Side-chain replacements in a minibinder against a UbiD family decarboxylase

The target is a UbiD family decarboxylase from Phascolarctobacterium faecium.

Target sequence, possibly a single domain: MYAVIAMKQRYANEARHVILSAMSSNVRPKWIVVVDPDINVHDSAEVEWALSFRVDPGRDVILVNNVPSAPLDPSSHGDSLQEKTNSTIGIDATMPFGKLYATVAEVAGWEDYSFPEISSER

Starting binder: SAALAALRRKALELVRAIRAAYPDIELLSVRVSDDDPDEISAFVELRNRGGGPDVEILLTEPAPRPN

In silico complex, binder last:
């Protein structure tokens, strides 16, 4: 299961709080991506753009190991259906809280970018 | 279908978990779709009671494979 959540943060790191809350559910999507409200969640190219330009993988990823997983998921581990486990990943793909004003110079605007041709936004 | 009904229940359960952290959000809608042959989806809209943009959630799963 893949979940994309578009929200406006009300305080710093609220996106991470949302990721943790979603991970606490019995649903536990394998992938949880939080994006800013300017991202159309129905457009996978926009979500991929946010993953490319609004994520530092070294700081914006929450990885939780050893969670129950879907029995039919081929990436899961274990010899029996009730012992199948996997990891869950949360990705904060939002812009840093409080810095949007300093980056208003169209970072998220109409820069020439295309998928799958991933280029640095300038 | 049974797959869409299951996905809708999962979407509602996810909303309950998020509302535990955000009691001020209000469920507006949940819409499920199997229009894509390769995936099923649930789209959720939540009102932020304090104003500002709605919270939007898209859940996606692979469609059940035929036998």

Nothing here rests on an experiment: the structures and binding outcomes are all predictions.

The first variant is Leu59Met, in the binder's third strand, where leucine rests against target Met1 and Ala3. If you make this replacement, predicted binding goes down. Methionine keeps Met1 but loses Ala3, and binder Ala21 loses target His17. Branched leucine probably fits this spot better. The starting design remains the current lead.

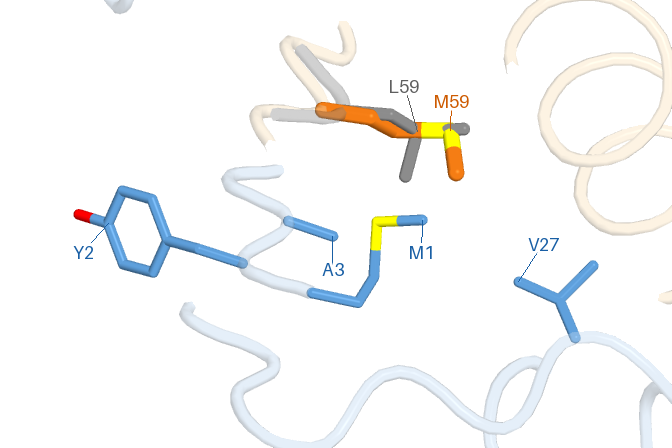
Leu59Met, with the old side chain in gray, the new one in orange, and target Met1, Tyr2, Ala3 and Val27 in blue. The close-ups each come from a single predicted structure, whose polar contacts are dashed; the text goes by what most predictions agree on, which may be fewer bonds.

Val55Trp changes a residue on the same strand that touches target Met7. With this engineered in, the target is expected to find the binder a tighter partner. Tryptophan keeps Met7 and also reaches target Val18, suggesting that it covers hydrophobic surface valine is too short for. Binder Tyr22 gains hydrogen bonds to target Tyr11 and His17 while leaving Arg10, and binder Ala21 loses its His17 contact. This variant becomes the current lead.

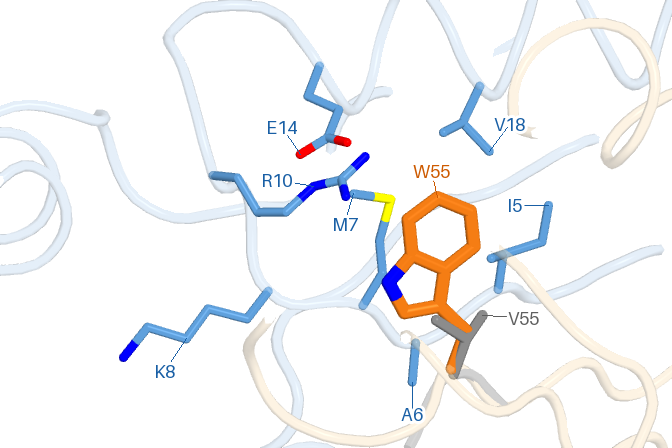
Val55Trp beside target Met7, Glu14 and Val18.

Gly50Pro and Trp55Leu come together, changing a loop glycine with no stable target contact and the tryptophan spanning target Met7 and Val18. The variant is predicted to be on par with the current lead. Proline makes no lasting contact either, while leucine reaches both of tryptophan's partners, so that reach may matter more than an aromatic ring. Binder Pro53 and Glu61 lose their packing, and binder Tyr22 gains a hydrogen bond to target Glu14. Neither replacement is kept.

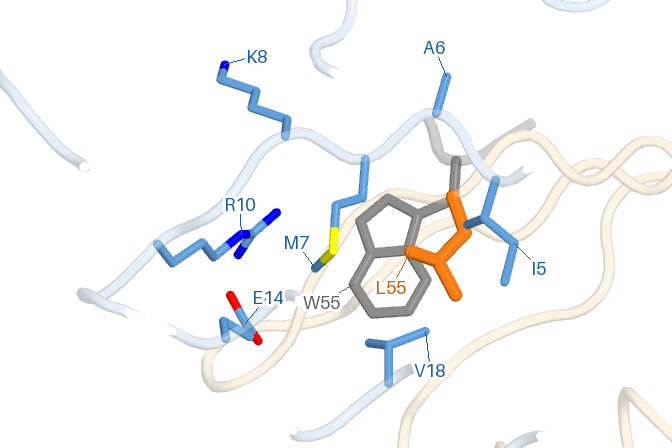
Trp55Leu beside target Met7, Glu14 and Val18.

The next variant pairs Glu13Met with Pro53Phe. Glu13, in the binder's first helix, only grazes target Ser25, Asn26 and Val27, while the loop proline lies against target Lys8 and Pro37. Predicted affinity is diminished versus the current lead. Methionine settles on Asn26 and phenylalanine keeps proline's partners, but binder Tyr22 loses its hold on target His17. Removing proline may loosen the loop, though the two effects cannot be separated. Both replacements are dropped.

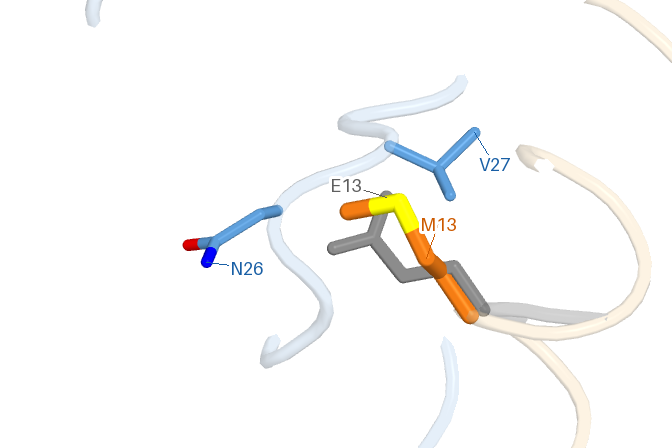
Glu13Met near target Asn26 and Val27.

Leu59Glu puts a charge where leucine meets target Met1 and Ala3. Make this change and modelled binding falls. Glutamate keeps only Ala3. Elsewhere, binder Lys10 loses target Met1 and binder Pro53 loses target Pro37, although the first helix picks up target Pro29 and Ala22. A carboxylate is probably costly to bury on this nonpolar patch, and like methionine it covers only part of it. Leu59 stays.

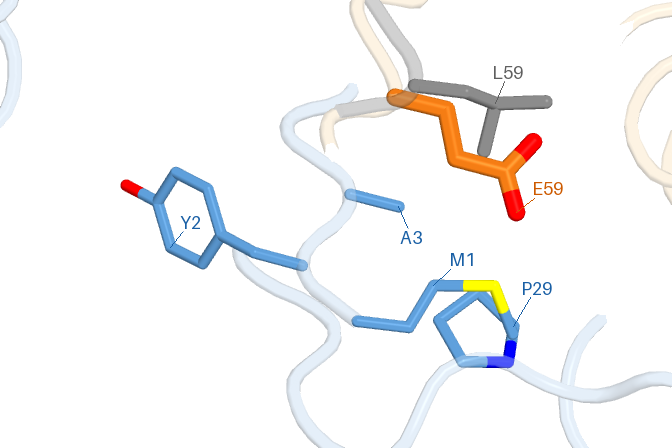
Leu59Glu with target Met1, Tyr2, Ala3 and Pro29.

Glu56Asp shortens a third-strand residue whose backbone hydrogen-bonds to that of target Ala6. The target is predicted to find this binder a looser partner. The backbone bond survives, while binder Leu58 loses target His42. The contacts offer little explanation, but aspartate's low preference for strands could contribute. Glu56 is retained.

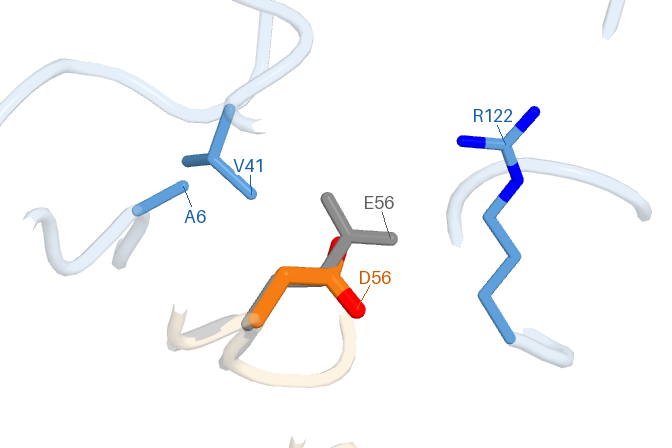
Glu56Asp with target Ala6, Val41 and Arg122.

Asn48Arg and Thr60Leu are tried together. Asn48, in the binder's second strand, just brushes target Arg10, and Thr60 in the third pairs its backbone with target Tyr2. The prediction has this variant likely tighter than the current lead. Arginine forms a salt bridge with target Glu14 and lies along Arg10 despite their like charges, and the backbones of binder Arg49 and Gly51 now hydrogen-bond to Arg10. Leucine keeps the strand pairing and adds packing against Tyr2, though binder Leu59 loses target Met1. Either the polar network or the added nonpolar contact could account for the gain. Both replacements are carried forward, joining Trp55 in the current lead.

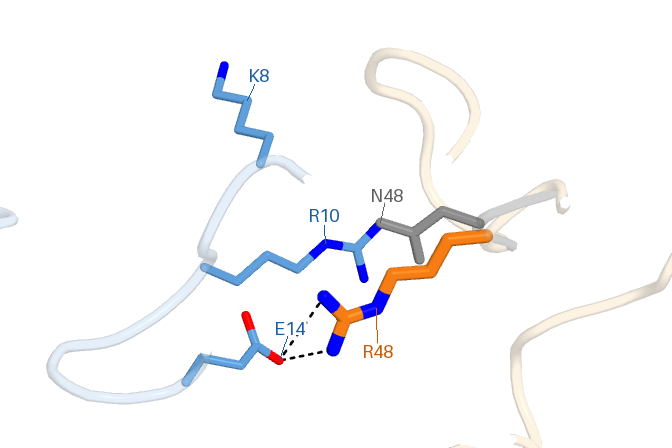
Asn48Arg near target Lys8, Arg10 and Glu14.

Arg48Gly replaces the side chain that meets target Arg10 and Glu14. If you make it, computed binding goes down. Glycine has no persistent contact, and Arg10 loses both its hydrogen bonds to the binder loop and a salt bridge with binder Asp24. Since Leu60 is still present, this suggests that Arg48 matters in its own right, perhaps by organizing the neighboring loop. Arginine stays.

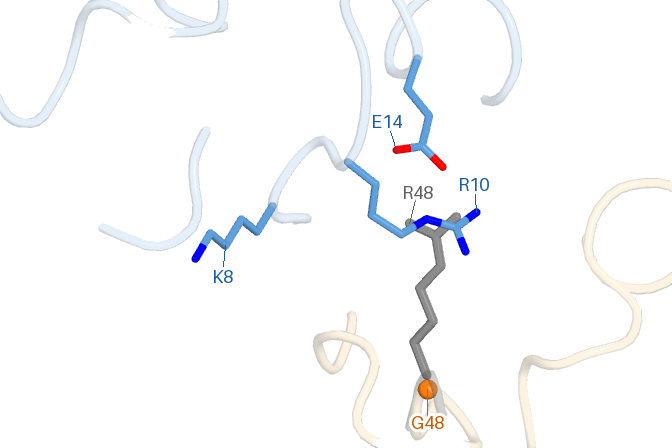
Arg48Gly near target Lys8, Arg10 and Glu14.

Leu58Ile alters a third-strand residue that pairs with the backbone of target Val4 and leans on Val41 and His42. The target is expected to find this an essentially unchanged partner. Isoleucine keeps the backbone bond and Val41, trading His42 for side-chain contact with Val4, while binder Tyr22 gains a hydrogen bond to target Glu14. It looks like an even exchange, and it is not adopted.

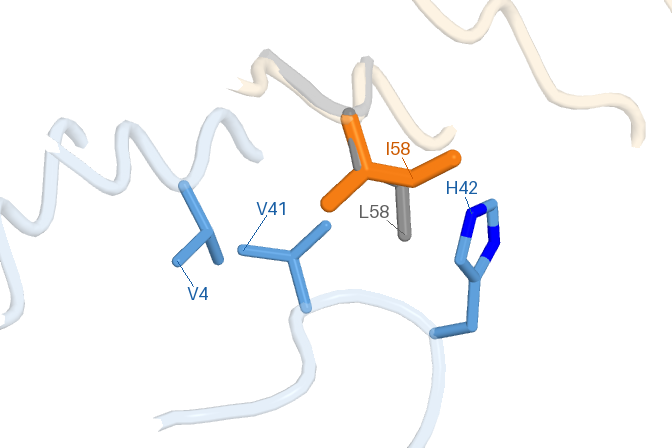
Leu58Ile among target Val4, Val41 and His42.

Ala17Gly with Trp55Ile changes a first-helix alanine touching target Ser25 and the tryptophan on target Met7 and Val18. This variant is modelled as likely looser than the current lead. Glycine only skims the target, isoleucine misses Val18, and the binder loop loses its bonds to target Arg10 and its contact with Pro37. Isoleucine's limited reach resembles that of the original valine, but glycine may also destabilize the helix, so neither can be blamed alone. Both are discarded.

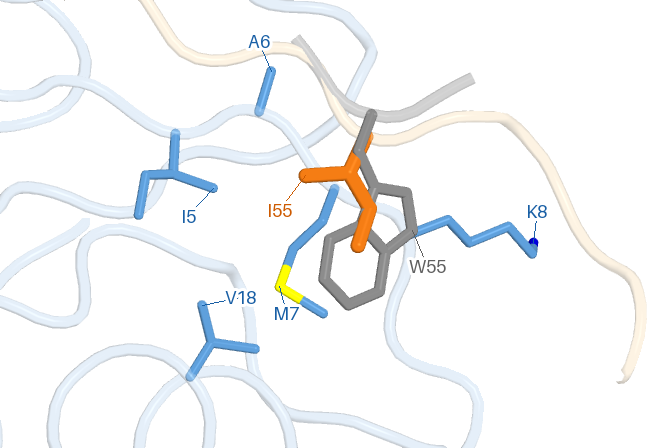
Trp55Ile beside target Ile5, Met7 and Val18.

Ala17Val and Ile18Phe enlarge neighbors in the first helix, where alanine sits on target Ser25 and isoleucine hardly reaches target Ile5, Ser21 and Ala22. Predicted affinity is retained at about the current lead's level. Valine adds Ser21, and phenylalanine nestles against target Ile5, Val18, Ser21 and Ala22. There seems to be room for bulk, but the contacts do not explain why it brings no gain. The current lead stands.

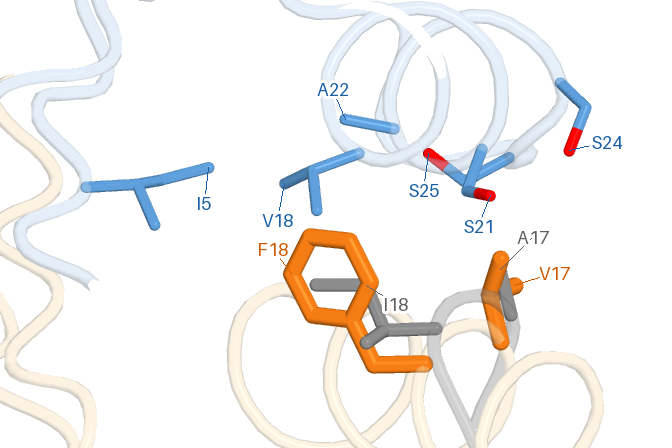
Ala17Val and Ile18Phe facing target Ile5, Val18, Ser21, Ala22 and Ser25.

Glu13Gln neutralizes a helix residue that, in the current lead, rests on target Val27. Make this replacement and predicted binding stays put. Glutamine has only glancing contact with target Ser25 and Val27, so neither the charge nor the packing here appears essential. It is not carried forward.

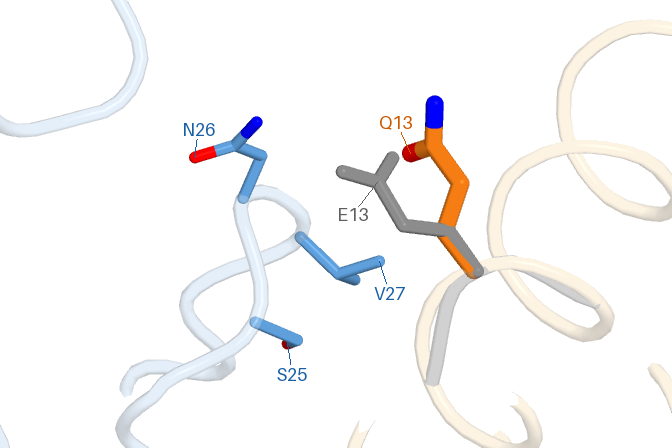
Glu13Gln near target Ser25, Asn26 and Val27.

Tyr22Trp replaces a binder loop residue that hydrogen-bonds to target Tyr11 and lies over Glu14 and Val18. With it engineered in, the target is predicted to find much the same partner. Tryptophan hydrogen-bonds to Glu14 instead and extends the packing to target His17 and Ser21. The broader contact may simply offset the lost Tyr11 bond. Tyrosine stays.

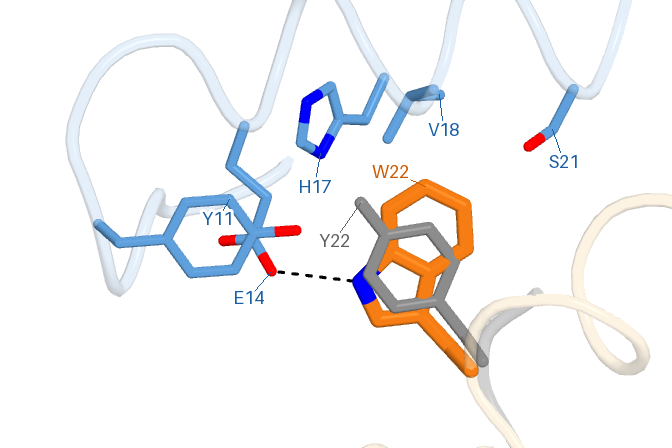
Tyr22Trp with target Tyr11, Glu14, His17, Val18 and Ser21.

Arg48Lys swaps one positive residue for another where arginine contacts target Arg10 and bridges to Glu14. The prediction puts this variant as likely looser than the current lead. Lysine still lies beside Arg10 but makes no salt bridge, and the binder loop loses its Arg10 hydrogen bonds and its contact with target Pro37. Charge alone seems insufficient, with arginine's longer reach and forked tip probably needed to engage Glu14. Lysine is not kept.

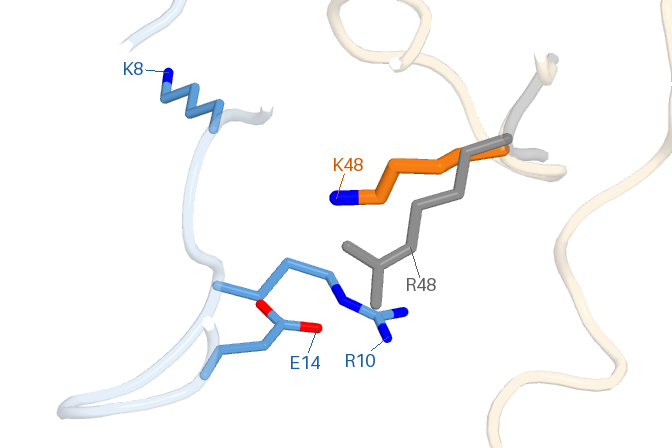
Arg48Lys near target Lys8, Arg10 and Glu14.

Arg48Tyr puts an aromatic ring at that same contact with target Arg10 and Glu14. Computed affinity is diminished versus the current lead. Tyrosine packs against Arg10 and hydrogen-bonds to it, but the salt bridge, the loop's backbone bonds and its contact with target Pro37 disappear again. Relieving the like-charge pairing apparently does not repay those losses, and Arg48 remains.

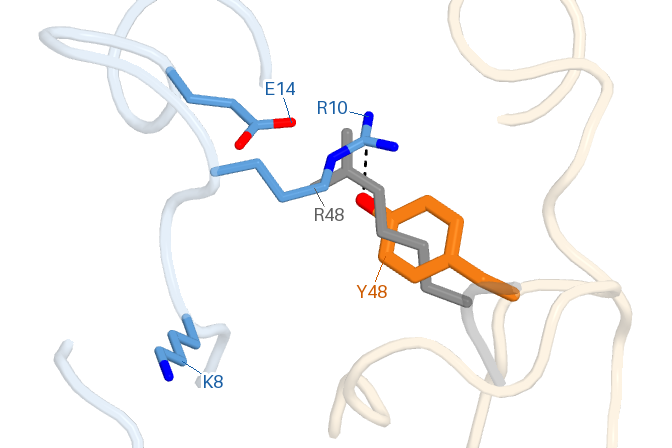
Arg48Tyr near target Lys8, Arg10 and Glu14.

Leu14Ile and Phe43Glu change a first-helix leucine touching target Ala22 and a second-strand phenylalanine touching target Val41 and His42. If you make both, predicted binding holds about level. Isoleucine shifts to target Val27 and Pro29, and glutamate keeps only His42. Both sites may be tolerant, or opposing effects may cancel. Neither replacement is adopted.

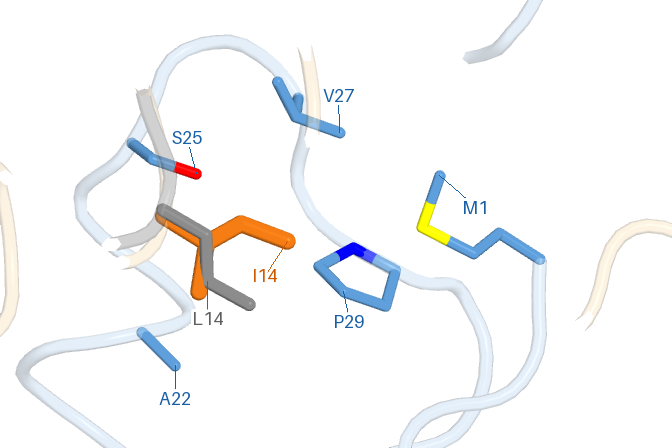
Leu14Ile with target Ala22, Val27 and Pro29.

The best design overall carries Asn48Arg, Val55Trp and Thr60Leu. It is predicted to bind far better than the starting binder, and its interface is modelled with confidence.

Final binder: SAALAALRRKALELVRAIRAAYPDIELLSVRVSDDDPDEISAFVELRRRGGGPDWEILLLEPAPRPN

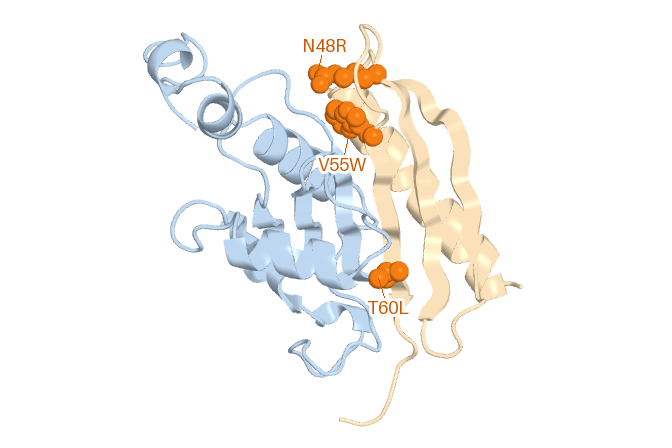
The final complex, with the target pale blue, the binder pale orange, and Asn48Arg, Val55Trp and Thr60Leu as orange spheres.

For this target, the predictions favor a binder strand whose backbone at positions 56, 58 and 60 pairs with target Ala6, Val4 and Tyr2. Along that strand, they favor a hydrophobic side chain at 55 that reaches both target Met7 and Val18, as tryptophan and leucine do, with leucine or isoleucine at 58 and leucine at 59. Leucine at 60 adds packing on target Tyr2, though its separate value is untested. At binder position 48 they favor arginine, which bridges to target Glu14 while the adjoining loop holds target Arg10. Tyrosine and tryptophan both suit binder position 22 against the target helix.

The predictions argue against glycine, lysine or tyrosine at binder position 48, aspartate at 56, and methionine or glutamate at 59. The pairs Glu13Met with Pro53Phe and Ala17Gly with Trp55Ile are also disfavored, while extra bulk at binder positions 17 and 18 adds contact without a predicted gain in affinity.